# Reshaping a nanobody against an ATPase F subunit

How does a binder cover an oily patch that is bordered by charges? On the F subunit of a bacterial vacuolar H+-transporting two-sector ATPase, hydrophobic side chains lie beside lysines and glutamates. A nanobody has to bury the former without leaving the latter stripped of water and unpaired.

Target sequence: MKIRVVGDIITVRGIGFAGVDGAVAETADEARAAIRRFLAEPGVGLVLVAQSLAAQLGEEFDEYKIRKEMPLVLNIPDRTGAGGDNIENLVQKTLGIRV

Starting nanobody: QVQLVESGGGLVRPGGSLRLSCAASGSGAIILNMGWYRQAPGKQRELVARINILGDANYADSVKGRFTISRDNAKNAVYLQMNSLKPEDTAVYYCNAIALRGRLDEYWGQGTQVTVSS

Predicted complex (target, then binder):
């Protein structure tokens, strides 16, 4: 299954080294278009969205998170590629669970 | 590797109850989804219930109100409480998980038989 990321260029490039493709988005409208595209893409299991974009989407993002079907949509910290975290650590930080 | 270990199947009379358990093992894996599928002889495998790591559950229409899925994130375990069992619930029940460990992969248990018979 595939993992997709929506975020700024630093985030998309940083996570791209882990084999996770993404879309650069700077506005809520761009993020929404990317999220909808990834939700419709076959074989996508996880969509990660930078926190600043999730905040701009507001209640709409909360609706993406309560999906009962795959893919699961989660927010991640902004600028994650700069910190050197792997995907597992980013998801754990968002969910408040330990490695 | 994530391994799924199922338990709790058996023989029960109509109207009875069973509780299925499945534990996922695998160092460093985040179990995003867990669930139960079933396959009766001569039929295709079908979803029974699934629950994501956030606690959102989904049920097949045929089991709503009778079956309850729950998970323990600390144990990476999923449970299926099956009440008011009917002969048509007779099947092999398979645990399923979607896990993040470098990549997303789907895992299946070996199955546990549930038989509902007079």
């Amino acid at each position: 299954m595939k993992i997709r990321v929506v975020g700024d260029i630093i985030t998309v490039r940083g996570i791209g080294f882990a084999g996770v493709d993404g879309a650069v988005a700077e506005t809520a409208d761009e993020a929404r278009a990317a999220i909808r595209r990834f939700l419709a893409e076959p074989g996508v299991g996880l969509v990660l969205v930078a926190q600043s974009l999730a905040a701009q989407l507001g209640e709409e993002f909360d609706e993406y998170k309560i999906r009962k079907e795959m893919p699961l949509v989660l927010n991640i910290p902004d600028r994650t590629g700069a910190g050197g975290d792997n995907i597992e650590n980013l998801v754990q930080k968002t969910l408040g669970i330990r490695v | 590797q994530v391994q799924l270990v199922e338990s709790g199947g058996g023989l029960v009379r109509p109207g009875g109850s069973l509780r299925l358990s499945c534990a996922a093992s695998g160092s460093g894996a985040i179990i995003l989804n867990m669930g139960w599928y079933r396959q009766a002889p001569g039929k295709q495998r079908e979803l029974v219930a699934r629950i994501n790591i956030l606690g959102d559950a989904n049920y097949a229409d045929s089991v709503k109100g009778r079956f309850t899925i729950s998970r323990d994130n600390a144990k990476n375990a999923v449970y299926l409480q099956m009440n008011s069992l009917k002969p048509e619930d007779t099947a092999v029940y398979y645990c399923n998980a979607i896990a993040l460990r470098g990549r997303l992969d789907e895992y299946w248990g070996q199955g546990t038989q549930v038989t509902v018979s007079s």

Numbering runs sequentially along each chain, with no antibody scheme. Every structure and binding outcome here was computed, not measured. Each mutant was built on the best design so far and compared with it.

## I30→L/N33→G/D56→E

In the nanobody's CDR1, I30 lay against target E88, V91 and Q92, while N33 grazed target M70. CDR2's D56 rested on target I66. The mutant was a much poorer predicted binder, and the model could not place it reliably. Even conservative swaps may alter fit, though glycine could also have loosened CDR1.

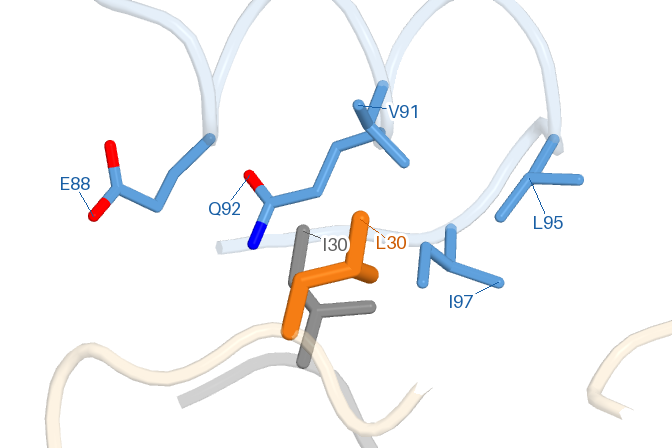
I30→L overlaid on the earlier pose near target E88, V91 and Q92, with the old side chain gray, the new orange and target residues blue. The close-ups each come from a single predicted structure, whose polar contacts are dashed; the text goes by what most predictions agree on, which may be fewer bonds.

## L32→D/I53→N/L104→V

The nanobody's L32 touched target L46 and L72, and I53 touched target L95. CDR3's L104 nestled among target M1, I3, G45 and L46, with a backbone-to-backbone hydrogen bond to M1. By the model, binding became far less likely, with no dependable pose. Polar replacements facing leucines would probably be costly to bury.

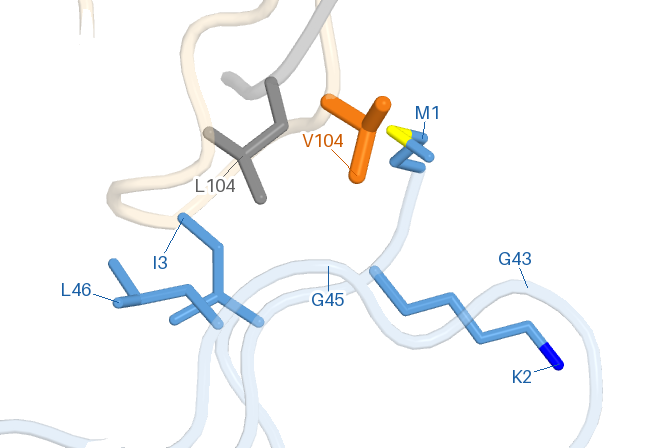
L104→V overlaid on the earlier pose near target M1, I3 and L46.

## A57→Q/N58→Q/I98→L

In CDR2, A57 brushed target K68 and N58 leaned on it. CDR3's I98 met target M1 and M70. Despite largely similar chemistry, this was a far poorer predicted binder. Its placement was uncertain, so contacts cannot explain the drop.

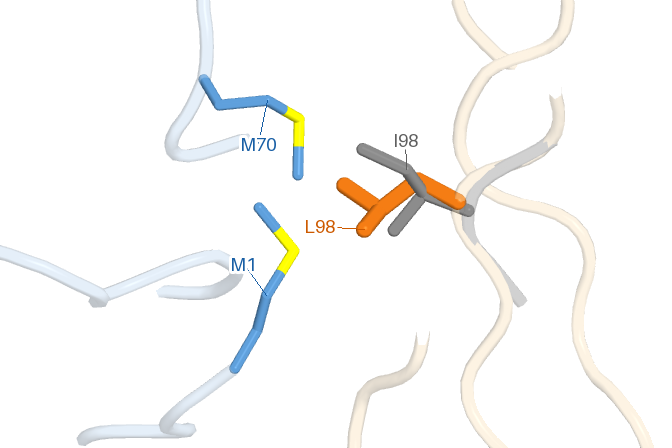
I98→L overlaid on the earlier pose beside target M1 and M70.

## I53→V/I98→H/L104→R

These nanobody residues covered hydrophobic ground: I53 at target L95, I98 at the methionines, and L104 around target I3 and L46. The mutant was less likely to bind, by the model, and had no trustworthy pose. Histidine and arginine plausibly suited those nonpolar neighbors poorly.

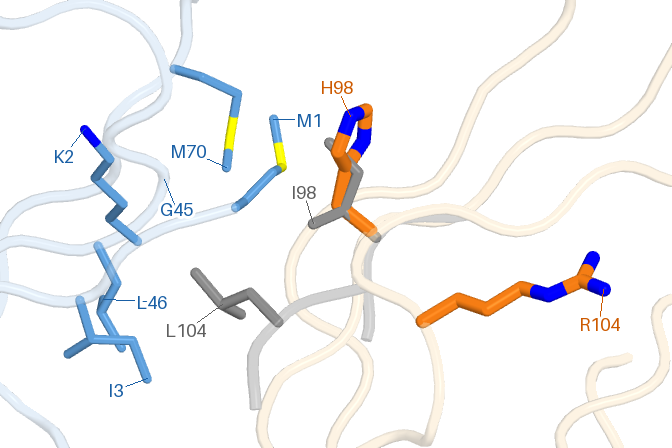
L104→R/I98→H overlaid on the earlier pose near target M1, I3, L46 and M70.

## I53→Y/I98→W/L100→I

CDR3's L100 sat against target I87, E88 and V91, while nanobody I53 and I98 touched target L95 and the methionines, respectively. The result was a much poorer predicted binder that the model could not position. Hydrophobicity alone was apparently insufficient, and shape may have mattered too.

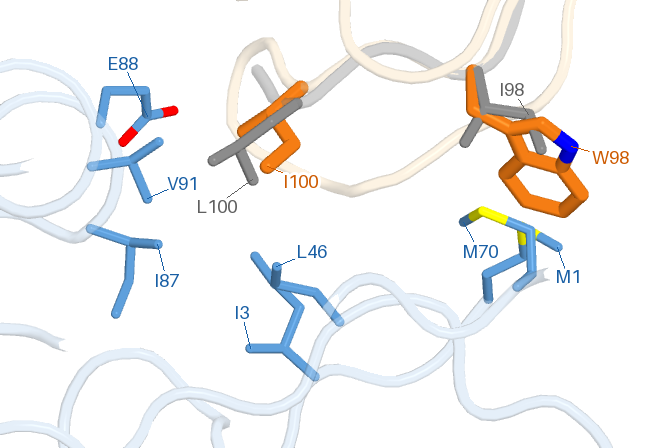
L100→I/I98→W overlaid on the earlier pose near target M70, I87 and V91.

## L100→Y/R101→N

Nanobody L100 met the target helix at I87, E88 and V91, and neighboring R101 skimmed E88. The modelled likelihood of binding fell sharply, leaving no clear pose. Tyrosine may have fitted badly, or losing a positive charge near the glutamate may have hurt.

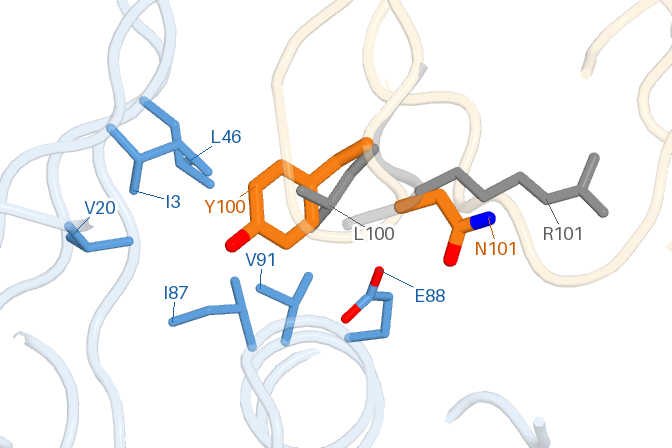
L100→Y/R101→N overlaid on the earlier pose near target I87, E88 and V91.

## N33→F/R50→D

Nanobody N33 and R50 only grazed target M70 and K68, respectively. This mutant was far less likely to bind, by the model, and its position was unresolved. Such faint contacts explain little, and the edits may instead have disturbed the nanobody's own loops.

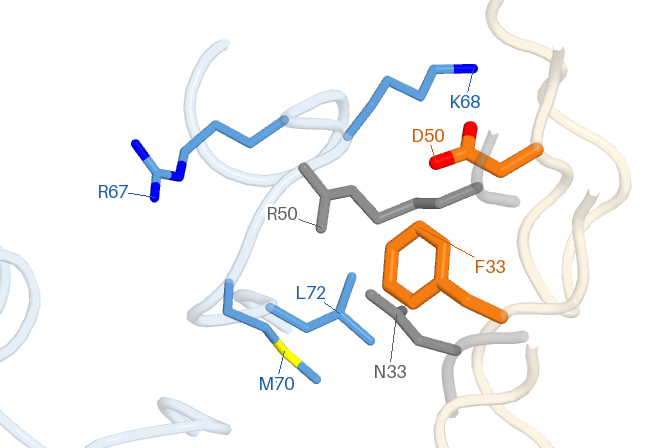
N33→F/R50→D with target K68, M70 and L72.

## N58→D/G102→A/L104→F

Nanobody N58 touched target K68, G102 hydrogen-bonded through its backbone to target E88, and L104 lay beside target M1 and I3. A much poorer predicted binder emerged, without a credible pose. Glycine permits backbone angles that other residues resist, so alanine could have strained CDR3.

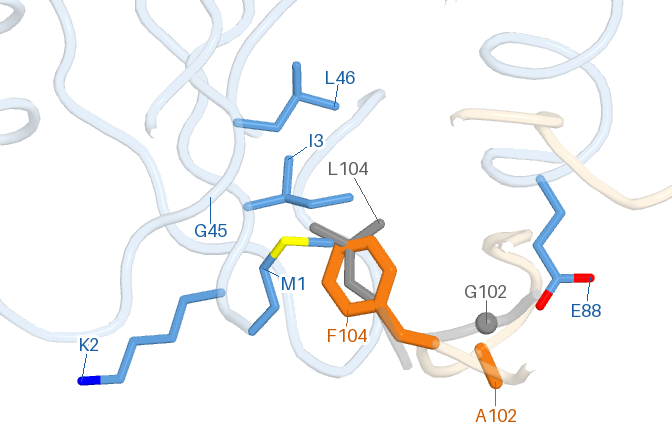
L104→F/G102→A with target M1, I3, L46 and E88.

## N52→P/G102→H

Both nanobody residues made hydrogen bonds: N52 to the backbone of target R67, and G102 to target E88. Binding was far less likely in the model, which settled on no pose. Proline cannot donate a hydrogen bond, and either edit might have reshaped its loop.

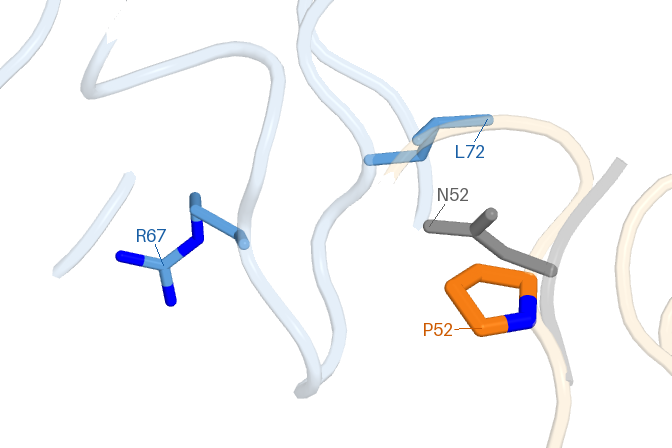
N52→P overlaid on the earlier pose beside target R67 and L72.

## L54→A/L100→G

CDR2's L54 lightly touched target K65, L72, L74 and L95, while nanobody L100 pressed against the helix around target V91. The mutant was a poorer predicted binder, with uncertain placement. Trimming both leucines probably left hydrophobic surface uncovered.

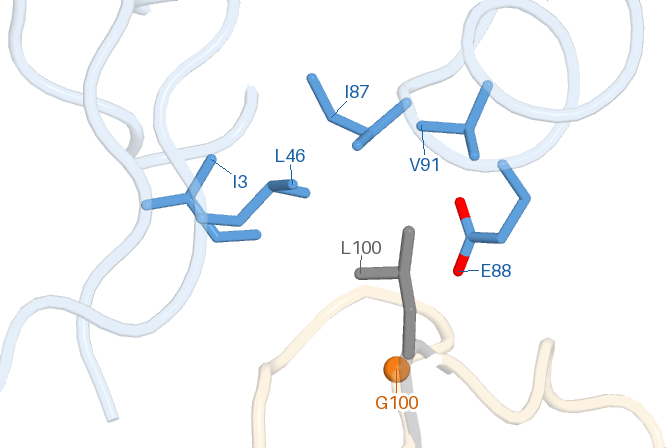
L100→G overlaid on the earlier pose near target L46, I87 and V91.

## I53→A/A57→Q/L100→W

Nanobody I53 contacted target L95, A57 brushed target K68, and L100 met target I87, E88 and V91. By the model, this combination was much less likely to bind and had no reliable pose. Position 100 may need leucine's particular shape, although it never changed alone.

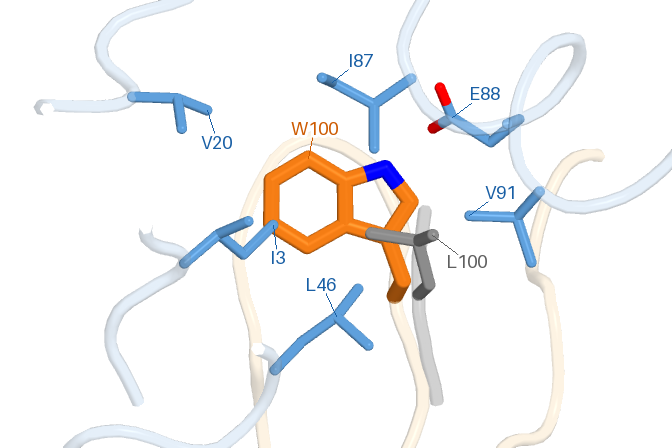
L100→W overlaid on the earlier pose near target L46, I87 and V91.

## G28→K/D56→G

CDR1's G28 grazed target E88, and nanobody D56 rested on target I66. The mutant was a better predicted binder and became the best design so far, carrying both edits forward. The new K28 brushed target V99, G56 brushed target K68, and nanobody N33 settled against target M70. Removing an acid from beside a hydrophobic residue may have helped, but neither edit was isolated.

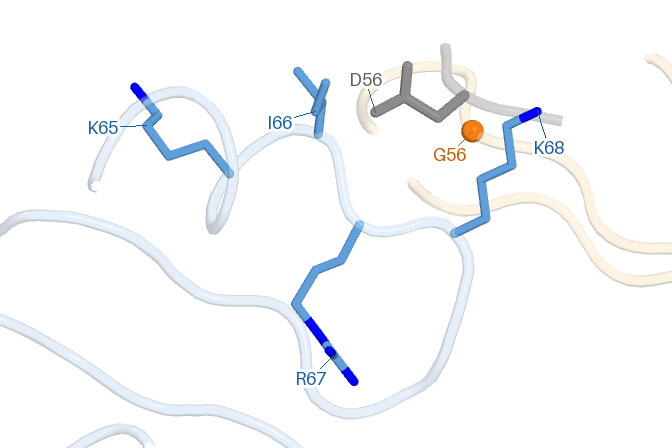
D56→G with target K65, I66, R67 and K68.

## L100→F/L104→Y

Nanobody L100 still touched target I87, E88 and V91. L104 lay against target M1, I3 and G45, retaining its backbone bond to M1. This was a far poorer predicted binder, which the model could not place. Flat rings perhaps fitted less well than branched leucines.

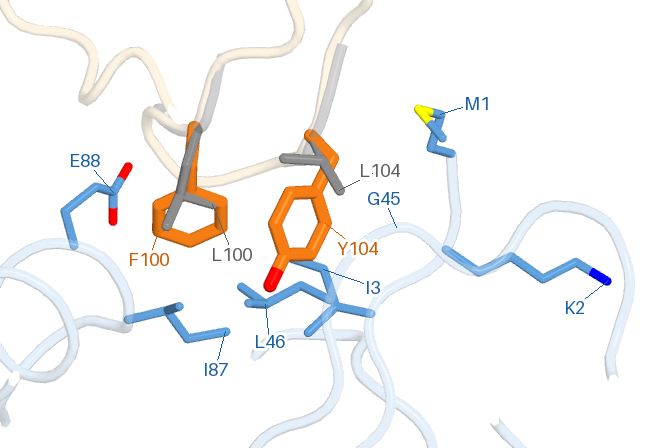
L104→Y/L100→F overlaid on the earlier pose near target M1, I3 and I87.

## A57→Y/G102→D

Nanobody A57 skimmed target K68, while G102's backbone bonded to target E88. The mutant was much less likely to bind, by the model, and adopted a different pose. There, Y57 touched target Q51 and made backbone hydrogen bonds with Q51 and N75, while D102 had no lasting contact. Losing glycine may have destabilized the original arrangement, and the new contacts did not compensate.

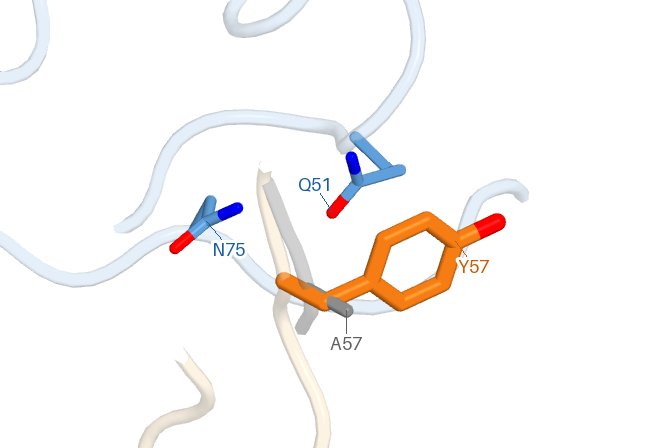
A57→Y with target Q51 and N75, the old binder overlaid on the new pose.

## L32→A/R50→I/N52→H

Nanobody L32 touched target L46, R50 grazed target K68, E69 and M70, and N52 bonded to target R67's backbone. Predicted binding was far poorer, with no convincing pose. Lost hydrophobic cover or a disrupted hydrogen bond could each have contributed.

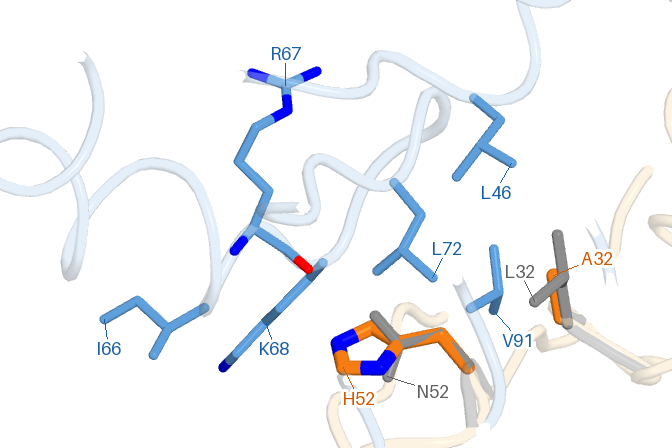
N52→H/L32→A overlaid on the earlier pose near target L46, R67 and L72.

## I30→R/A57→Q/L104→I

Nanobody I30 leaned on target E88, V91 and Q92, A57 brushed target K68, and L104 adjoined target M1, I3 and G45. The model rated this mutant much less likely to bind and could not position it. Arginine may have been too long, or isoleucine wrongly branched.

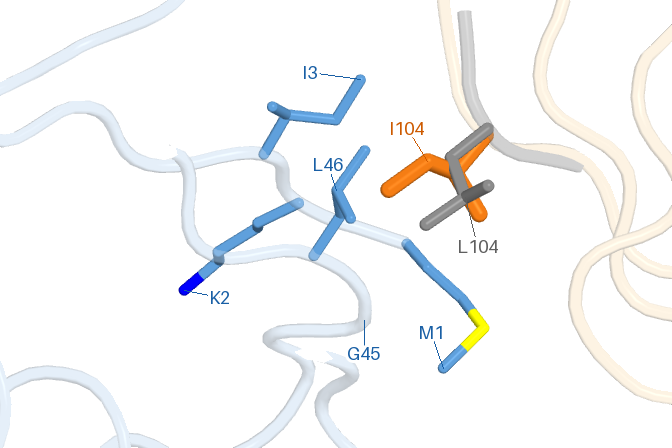
L104→I overlaid on the earlier pose near target M1, I3 and G45.

## I30→Q/R101→Y/G102→T

All three nanobody residues met target E88: I30 alongside V91 and Q92, R101 faintly, and G102 through its backbone. The mutant was a much poorer predicted binder of uncertain pose. Hydrophobic contact, positive charge and backbone freedom were reduced together, and any could have mattered.

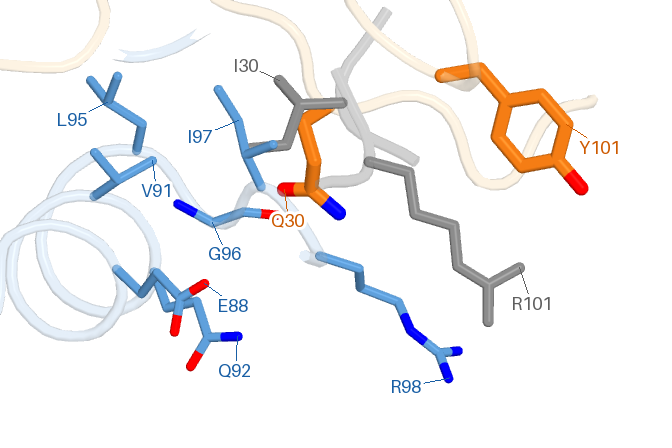
I30→Q/R101→Y with target E88, V91 and Q92.

## I30→V/N33→Q/D105→N

Nanobody I30 touched target E88, V91 and Q92, N33 touched target M70, and CDR3's D105 had no persistent contact. This mutant was more likely to bind, by the model, and all three edits were kept. V30 retained E88 and Q92, Q33 retained M70, and N105 stayed clear. Elsewhere, nanobody L54 closed onto target K65 and L74, while L104 lost its backbone bond to target M1. A subtle reseating may explain the gain.

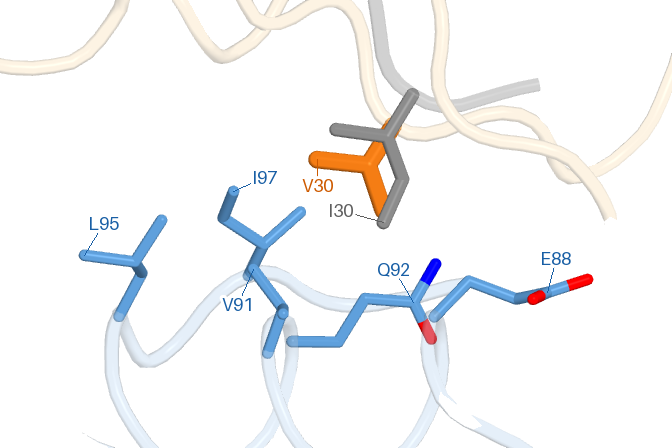
I30→V with target E88, V91 and Q92.

## K28→G/A29→D/R101→K

Nanobody K28 grazed target Q92 and V99, its neighbor A29 had no stable contact, and R101 skimmed target E88. The mutant was a better predicted binder and became the best design so far. The restored G28 brushed E88 and Q92, D29 brushed Q92, and K101 lay firmly against E88. Lysine's closer contact with the acid plausibly helped, though its contribution was not isolated.

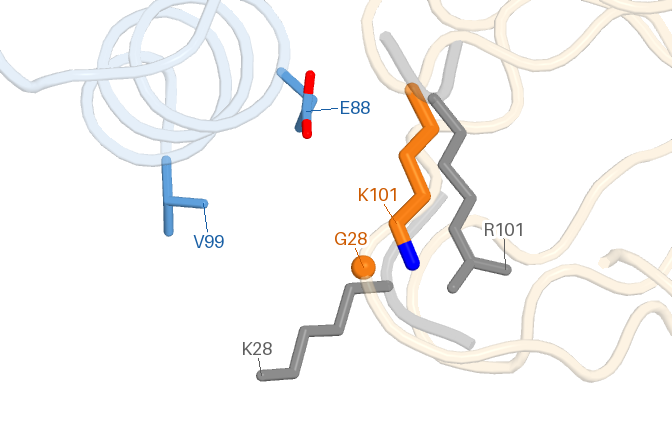
K28→G/R101→K with target E88 and V99.

## The resulting nanobody

That mutant was the overall best, a far better predicted binder than the start, with a confidently modelled interface. It carried A29→D/I30→V/N33→Q/D56→G/R101→K/D105→N, with position 28 back at glycine.

Final nanobody: QVQLVESGGGLVRPGGSLRLSCAASGSGDVILQMGWYRQAPGKQRELVARINILGGANYADSVKGRFTISRDNAKNAVYLQMNSLKPEDTAVYYCNAIALKGRLNEYWGQGTQVTVSS

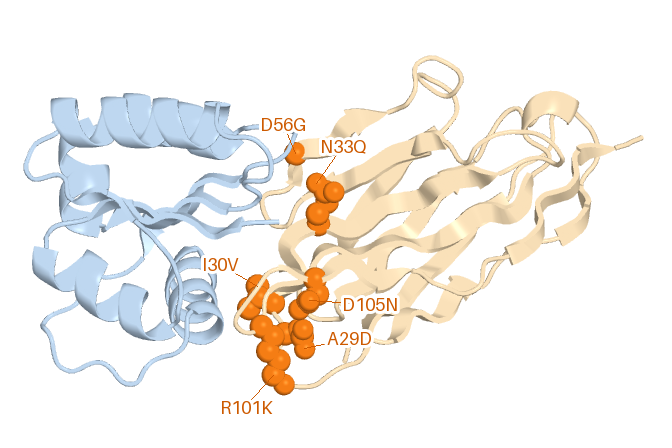
The final complex, with the target pale blue, the binder pale orange and side chains that differ from the start as orange spheres.

## What this target wants

The predictions favored an aliphatic core. Nanobody L100 covered target L46, I87 and V91, L104 met target M1, I3, G45 and L46, and I98 touched target M1 and M70. Nanobody L32, I53 and L54 added cover at target L46, L95 and L74, respectively.

Around that core, they favored nanobody N52 and N58 hydrogen-bonding to the backbones of target R67 and K68, and Q33 against target M70. Near target E88, the preferred binder residues were a compact hydrophobe at 30, a positive side chain at 101 and glycine at 102.

The predictions argued against aromatic or polar replacements in the core, even leucine–isoleucine swaps there, and any side chain at 102. Because edits always came in groups, these preferences are inferences, but every predicted gain left the core side chains intact and adjusted their surroundings.